# Side-chain substitutions in a minibinder against a phage tail protein

Target, a phage tail protein or possibly one domain of it: MTATISISEDDLTTALRGFLLSLVDVSDCVLGQENNVPMPEIGTDYIVMTPIDSVATSTNKWVHDGENGQKKTNRNSQWRCQIDFYGPNAQNNAVIISTMIRDEYAAGWFSSNGSALSPLYSNDPHQTTMINGEQQYEPRWTMDFIGQTNPVITTPQQYMTSANPNAVPVNVQFPPQG

Starting binder, 75 residues long: SEEEKKKQIEELKKQYEQNMKNMLKQLFKVLRIMLKHSGPDGEEHAMRIFMYLLEVTAKNEFERFMEKLKKILSQ

Predicted starting complex, target first:
Amino acid sequence: MTATISISEDDLTTALRGFLLSLVDVSDCVLGQENNVPMPEIGTDYIVMTPIDSVATSTNKWVHDGENGQKKTNRNSQWRCQIDFYGPNAQNNAVIISTMIRDEYAAGWFSSNGSALSPLYSNDPHQTTMINGEQQYEPRWTMDFIGQTNPVITTPQQYMTSANPNAVPVNVQFPPQG
Amino acid sequence: SEEEKKKQIEELKKQYEQNMKNMLKQLFKVLRIMLKHSGPDGEEHAMRIFMYLLEVTAKNEFERFMEKLKKILSQ
């Protein structure tokens, strides 16, 4: 058995995407770190998410010893994702999102719809303007989303129960059912 | 020309009106979502957030409209 993790980055970006789309009308919300990802049309409203990092906030802690010799370890982490807003409504969409991230709505939304991620805060959106050769001046507004994630890492216990079949009663808590 | 400026201003006005309609639609969606998830005390809070967002976004749209208008008038 290899180690497994209860929360992937895809889970986090999916949760964030759902939150963003629940609040603003945009043509698309995409990941921005992949080569050759088609970008939406210039002049439309869209969002680009760029995961930045995931930093553990404490040392790993034992969570509980799973049945049948599994160890579960909790890794509390802060996850940071840059959010870029494009289009004629970029500024206002950024205002909506940055306002709602700190509101109790966001905590409730993620609890109900994307519990892998809990919102902590964002910085204020700031403008980074892009000019194309033949395209008009398009505003771009950038902010960071900071959230907390608490993945559980499950590993096989590598040295104990499976190596000694006669040493420990396997089902000390089984009920003596009739 | 004056006729070209007049046409540009009329198109800008129509764009501003459409942008305001779209923003209000988004803000009412936000309000509806907040009300759906609010508890007994959440309606007043949701309305306060909605009014804040409306004030800020309407100001942003008007400022953008005026900026574009000034550019047309200075041609």
């Amino acid at each position: 058995m290899t180690a497994t993790i209860s929360i992937s980055e895809d889970d986090l970006t999916t949760a964030l995407r759902g939150f963003l789309l629940s609040l603003v009308d945009v043509s698309d919300c995409v990941l921005g770190q992949e080569n050759n990802v088609p970008m939406p049309e210039i002049g439309t409203d869209y969002i680009v998410m760029t995961p930045i990092d995931s930093v553990a906030t404490s040392t790993n802690k034992w969570v509980h010893d799973g049945e049948n010799g599994q160890k579960k370890t909790n890794r509390n982490s802060q996850w940071r994702c840059q959010i870029d807003f494009y289009g004629p409504n970029a500024q206002n969409n950024a205002v909506i999102i940055s306002t709602m991230i700190r509101d109790e709505y966001a905590a409730g939304w993620f609890s109900s719809n994307g519990s892998a991620l809990s919102p902590l805060y964002s910085n204020d959106p700031h403008q980074t303007t892009m000019i194309n050769g033949e395209q008009q001046y398009e505003p771009r507004w950038t902010m960071d989303f900071i959230g907390q994630t608490n993945p559980v890492i499950t590993t096989p216990q590598q040295y104990m129960t499976s190596a000694n079949p006669n040493a420990v009663p396997v089902n000390v808590q089984f009920p003596p059912q009739g | 020309s004056e006729e070209e400026k007049k046409k540009q201003i009329e198109e800008l006005k129509k764009q501003y009106e459409q942008n305001m309609k779209n923003m209000l639609k988004q803000l009412f969606k936000v309000l509806r979502i907040m009300l759906k998830h609010s508890g007994p005390d959440g309606e007043e809070h949701a309305m306060r957030i909605f009014m804040y967002l409306l004030e800020v976004t309407a100001k942003n749209e008007f400022e953008r409209f005026m900026e574009k208008l000034k550019k047309i008038l200075s041609q």

The site centered on a helical stretch of the target, running from polar Q91 and N92 through V95, I96, T99 and M100. Target P88 and N89 lay at one end, D103, E104 and Y105 at the other, and S22, L23 and D25 along one flank.

The binder covered this surface with two helices. Helix 1 placed V30 and M34 against target M100, and I33 and H37 against target Y105. Helix 2 set L53 among target V95, I96 and T99, and ended in polar contacts around target N92. All structures and binding effects described here were computed, and none was measured.

## The polar end around target Q91 and N92

The first mutant, T57→R, scored far below the starting design. On helix 2, the binder's threonine had rested against target N92, whereas the arginine mutant could not be placed reliably on the target. A long, charged side chain was probably hard to accommodate in this part of the interface.

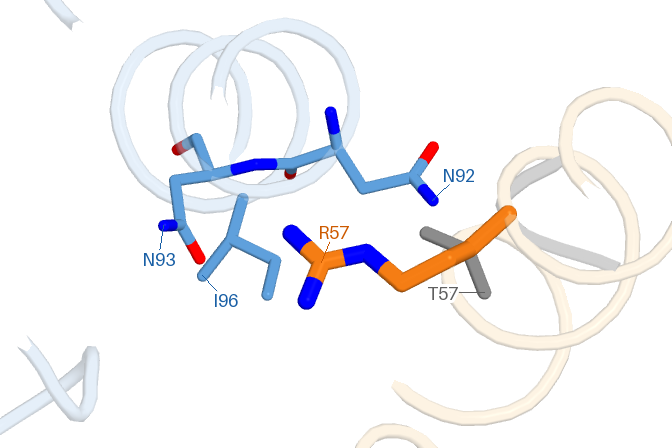
T57→R is overlaid on the earlier pose, with the old side chain gray, the new one orange, and target N92, N93 and I96 blue. In every panel, a dashed line is a polar contact in that particular model; the text goes by what most predictions agree on, which may be fewer bonds.

N60→L was predicted to be harmless but offered no gain, so it was not kept. The asparagine, also on helix 2, had hydrogen-bonded to target Q91 and N92, while leucine retained only the packing against Q91. Binder R64 moved its hydrogen bond from the backbone of target P88 to Q91, which may have offset the loss.

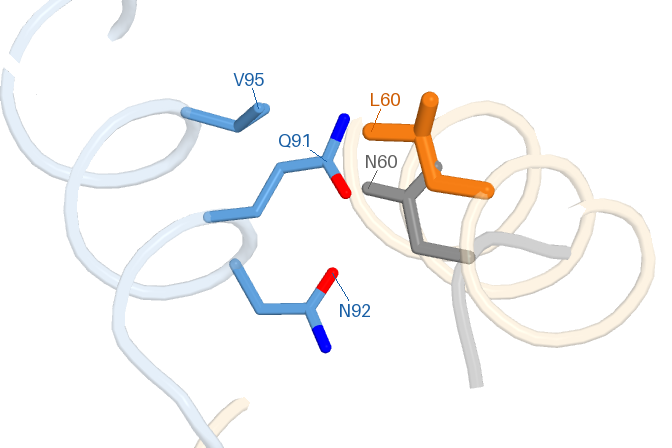
N60→L is shown beside target Q91, N92 and V95.

The double mutant K29→T/T57→K came out far behind in the prediction. It gave up the helix 1 lysine that formed a salt bridge with target D25, along with the threonine touching target N92, and yielded no dependable bound arrangement. The result resembled that of arginine at binder position 57, although either substitution could have contributed.

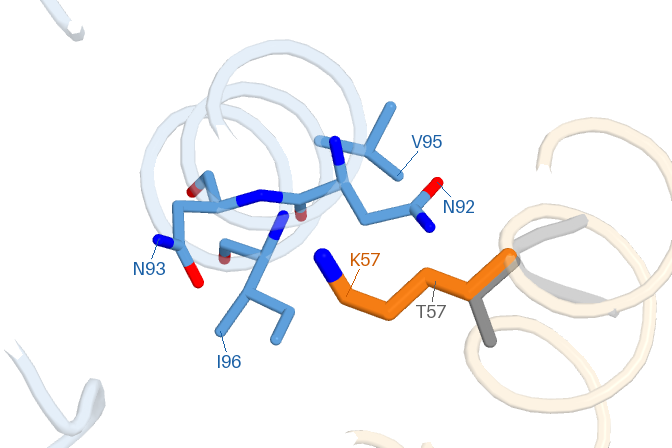
T57→K is superimposed on the earlier pose near target N92, N93, V95 and I96.

N60→H was inferior by the score. Histidine preserved the packing and hydrogen bond with target Q91 but lost the bond to N92. Since leucine had lost that bond without penalty, the bulk or shape of the ring was a likelier cause. The starting design remained the running best.

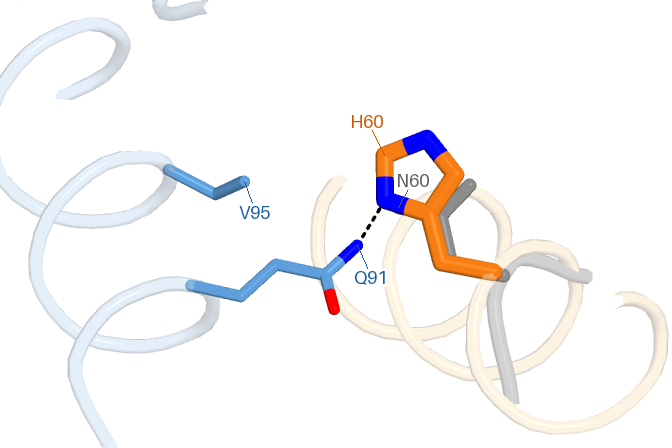
N60→H appears with target Q91 and V95, the old binder being overlaid on the new pose.

## Helix 1 and the surface from target I96 to Y105

S38→Y came out ahead in the prediction and became the running best. Serine had made no lasting contact with the target. Tyrosine reached across to pack against target E104 and Y105 and to hydrogen-bond with D103 and the backbone of Y105, while binder H37 gained contact with target G108. The large ring and its hydroxyl apparently bridged a gap that serine was too short to span.

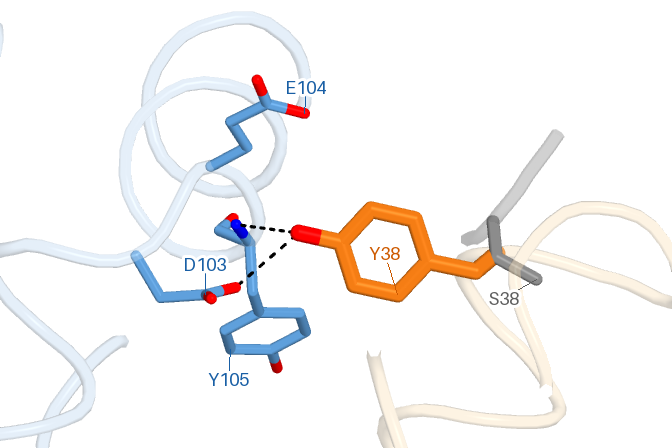
S38→Y is shown with target D103, E104 and Y105.

Added to that design, L27→V was predicted to be helpful and was carried forward. Leucine had leaned on target I96, whereas the shorter valine had no persistent partner. Elsewhere, binder Q26 regained packing on target D25 and binder N60 its hydrogen bond to target N92, but binder H37 and Y38 lost their contacts with target G108 and E104, respectively. These exchanges did not clearly explain the improvement.

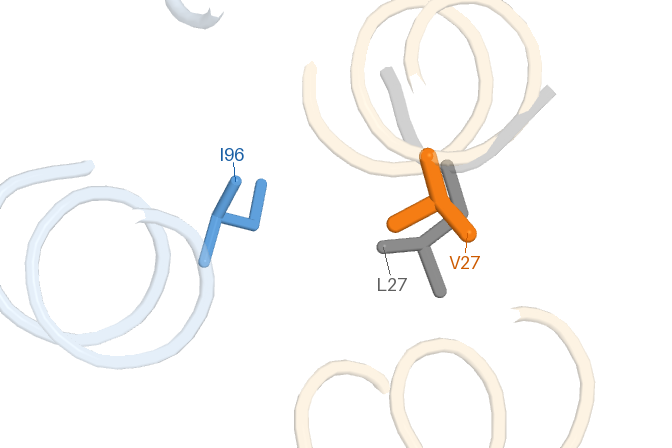
L27→V is shown next to target I96.

I33→L/M34→L scored above the running best, and both substitutions were retained. Binder I33 had by then been touching target L23 and Y105, and leucine kept only Y105. At binder position 34, leucine preserved methionine's contact with target M100 and added Y105. Binder Y38 gained packing on target D103 while losing its bond to the Y105 backbone. The leucines may have fitted better around the target's aromatic ring, but neither was tested alone.

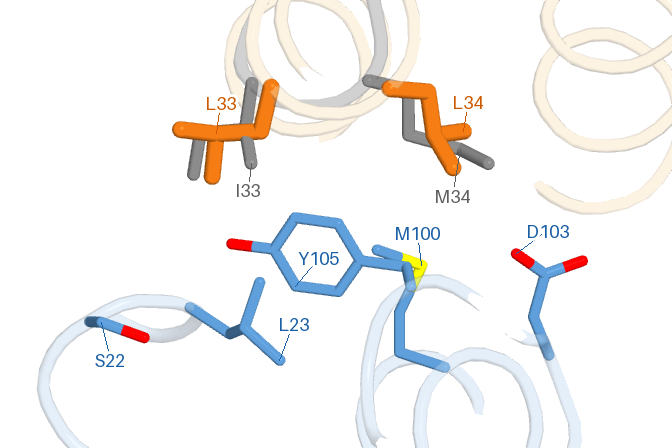
I33→L/M34→L is shown among target S22, L23, M100, D103 and Y105.

## The central patch and its margins

L53→F/R64→M was far inferior by the score. Binder L53 had nestled among target V95, I96 and T99, and binder R64 had bonded to the backbone of target P88. In the mutant the binder shifted: phenylalanine lay against target S118 and Q148, methionine only grazed the target's H64, and binder Y52 left target T99. The ring may have been too large for the central patch, though the loss of arginine could also have mattered.

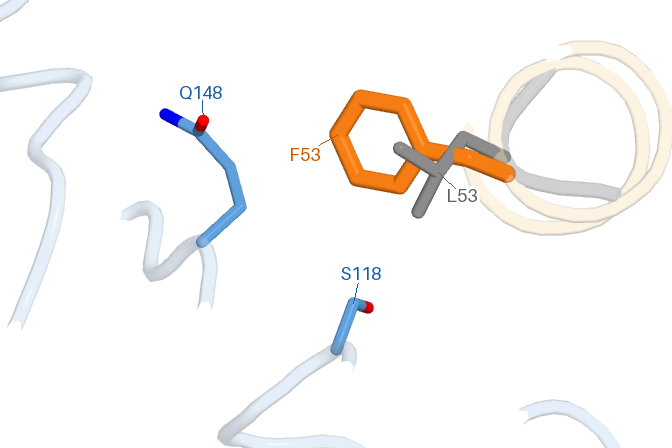
L53→F appears with target S118 and Q148, the old binder being superimposed on the new pose.

Q26→N scored about level with the running best. On helix 1, glutamine now only brushed target D25 and I96, and asparagine made similarly faint contact with these and N93. A new hydrogen bond from the backbone of binder T57 to target N92 brought no evident advantage, and Q26 stayed.

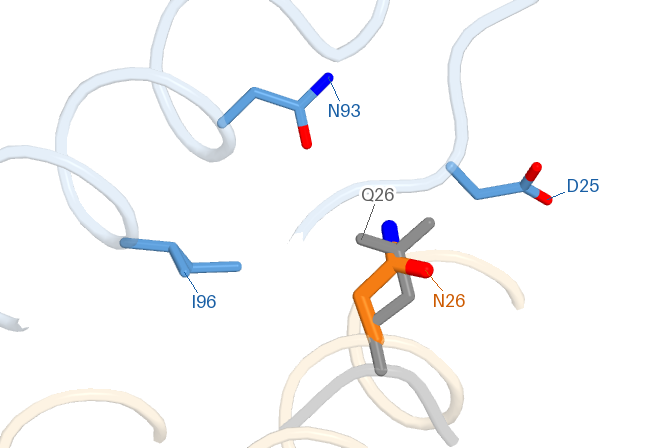
Q26→N is shown near target D25, N93 and I96.

Q26→R left the prediction essentially unchanged and was not adopted. Arginine skimmed target N89 and N93 as well as D25 and I96, and the same backbone bond from binder T57 appeared. Tolerance of both a shorter amide and a long cation suggested that this position contributed little to the interface.

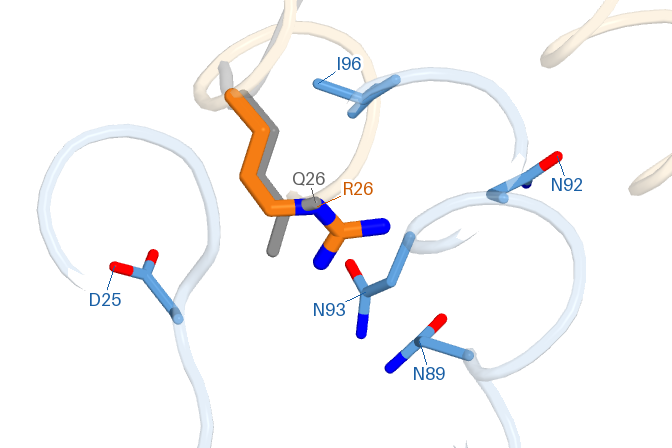
Q26→R is shown near target D25, N89, N92, N93 and I96.

K36→Q was neutral by the score, so the lysine remained. Neither side chain at this helix 1 position engaged the target consistently, which probably explained why removing the charge made so little difference.

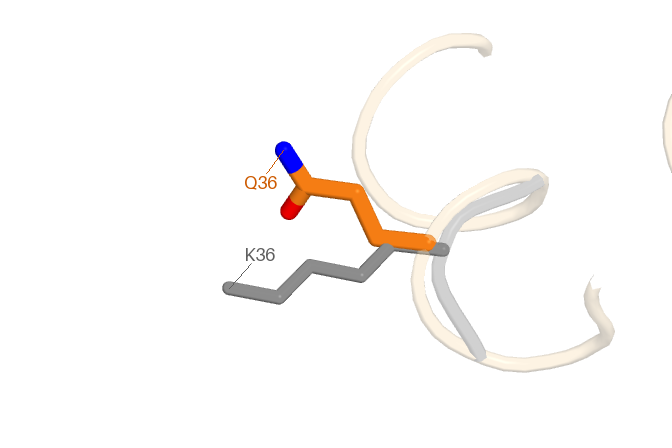
K36→Q is shown with no target residue near enough to be drawn.

L34→Y/E61→Q was predicted to be very harmful. Tyrosine kept leucine's contacts with target M100 and Y105 and added packing and a hydrogen bond to D103. Binder Y38 gave up D103, turning to target E104 and the backbone of Y105. On helix 2, glutamine bonded to target N89, where glutamate had bonded to N92. Competition between the binder's tyrosines or the lost bond to N92 might have been responsible. In either case, new contacts did not guarantee a better design.

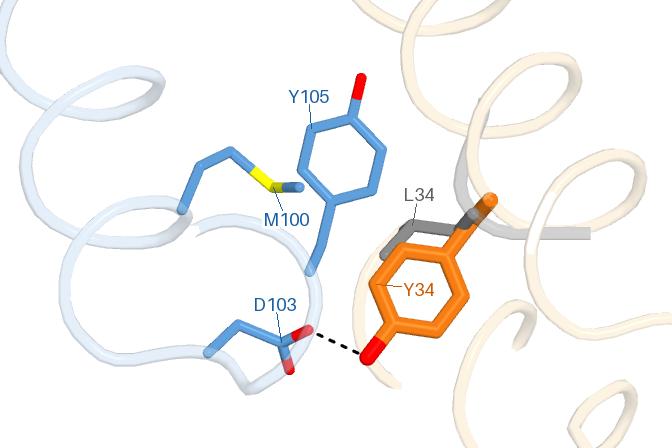
L34→Y is shown with target M100, D103 and Y105.

L53→A scored below the running best. Alanine lost leucine's packing against target V95, I96 and T99, and a new hydrogen bond between binder R64 and target Q91 did not make up the difference. This single substitution suggested that the central patch needed a side chain large enough to cover its nonpolar surface.

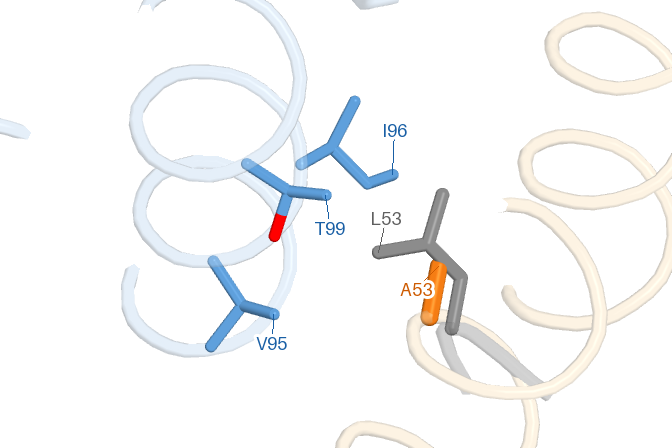
L53→A is shown opposite target V95, I96 and T99.

With V30→M/Y38→Q, the prediction fell far behind that for the running best. Valine had packed against target M100, and tyrosine had both touched and hydrogen-bonded to target D103, but the mutant gave no trustworthy complex. Methionine may have crowded the interface, or glutamine may have failed to replace the ring. The two effects could not be separated.

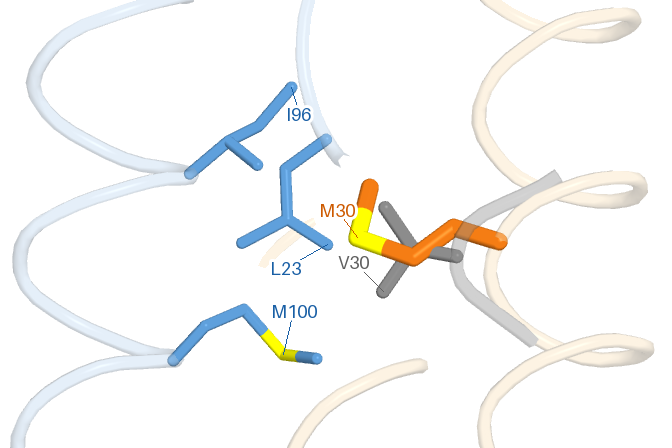
V30→M is overlaid on the earlier pose beside target L23, I96 and M100.

K29→E scored far below the running best. In that design the lysine donated a hydrogen bond to the backbone of target S22, while with glutamate the binder's placement became uncertain. Glutamate could not donate such a bond, and its negative charge was probably repelled by target D25, the lysine's original salt-bridge partner.

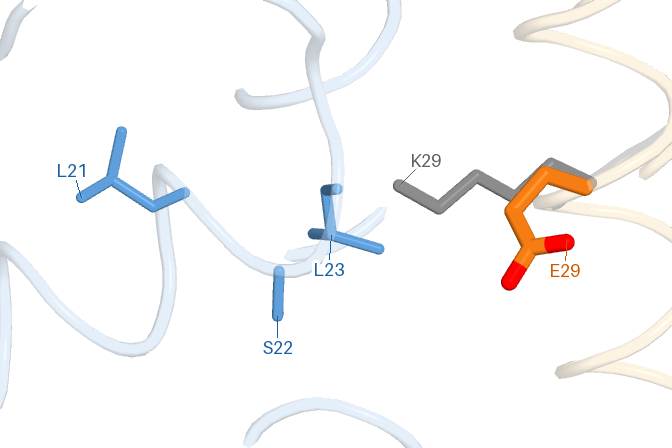
K29→E is superimposed on the earlier pose near target L21, S22 and L23.

## Helix 2 along target V95

V56→I was predicted to be harmless, though no better, and valine was kept. Both branched side chains rested on target V95. The additional carbon of isoleucine seemed to fit without finding a new partner.

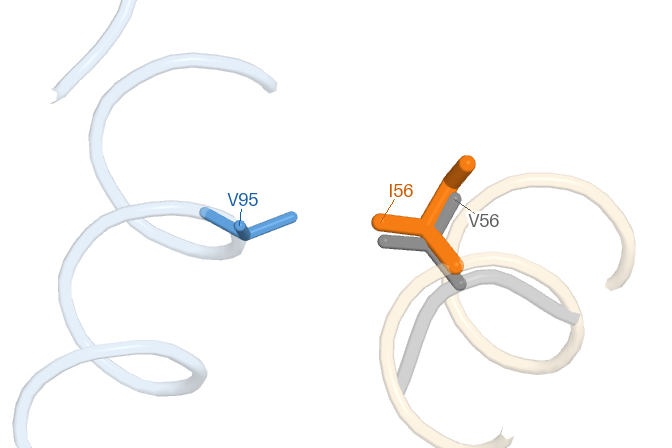
V56→I is shown against target V95.

By the score, L53→Q was far inferior to the running best. Where leucine had covered target V95, I96 and T99, glutamine left the binder without a convincing docked position. The two residues are broadly similar in size, so polarity was the likely problem: burying an amide is costly unless it finds hydrogen-bond partners.

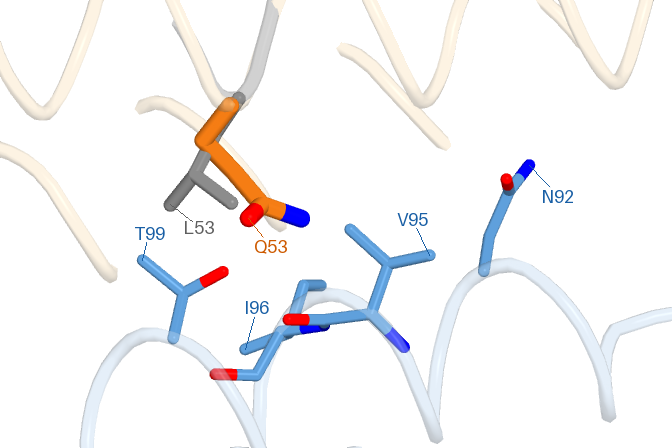
L53→Q is overlaid on the earlier pose with target N92, V95, I96 and T99.

T57→L came out about even and was not carried forward. Leucine kept threonine's contact with target N92 and extended to V95 and I96, and binder K29 recovered its salt bridge with target D25. Binder R64 exchanged its bond to the target P88 backbone for bonds to Q91 and N92, while binder N60 lost its bond to N92. That leucine was tolerated suggested that charge or length, more than bulk alone, had counted against arginine here.

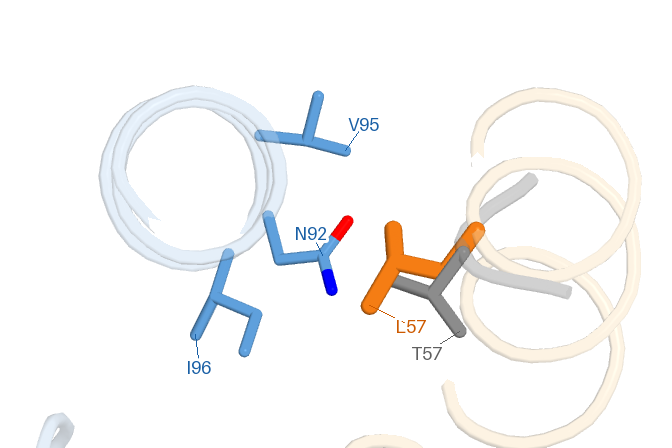
T57→L is shown with target N92, V95 and I96.

## The whole interface

The best design overall carried L27→V/I33→L/M34→L/S38→Y. It scored far above the starting design, and its interface was predicted with confidence.

Its sequence was: SEEEKKKQIEELKKQYEQNMKNMLKQVFKVLRLLLKHYGPDGEEHAMRIFMYLLEVTAKNEFERFMEKLKKILSQ

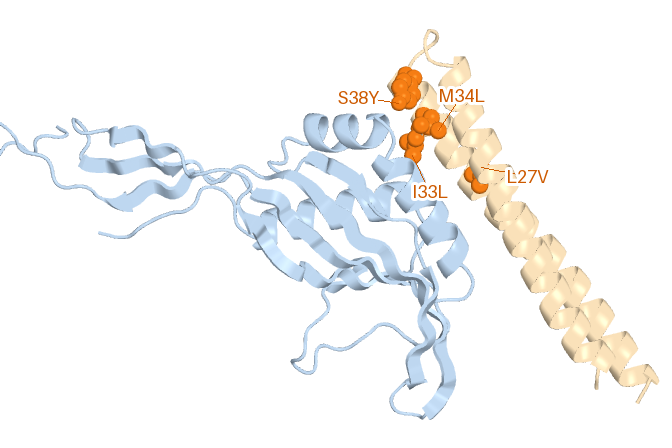
The final complex is shown with the target pale blue, the binder pale orange, and the side chains that differ from the start as orange spheres.

The predictions favored a binder with a closely fitted nonpolar center and hydrogen bonds at both ends. On helix 2, position 53 was best served by leucine against target V95, I96 and T99, flanked by binder Y52 and by valine or isoleucine at 56. Position 57 accepted threonine or leucine. Binder N60, E61 and R64 bonded to the target's polar end, although leucine could replace N60.

On helix 1, the favored design had valines at 27 and 30, paired leucines at 33 and 34 over target M100 and Y105, and a tyrosine at 38 reaching target D103. Lysine at binder position 29 suited the flank around target S22 and D25, while positions 26 and 36 tolerated the polar replacements tried.

The predictions argued against a small or polar residue at binder position 53, a negative charge at 29, a long cation at 57 and histidine at 60. Larger side chains at 30, 34 and 53 also warranted caution, although each was seen only alongside a second substitution.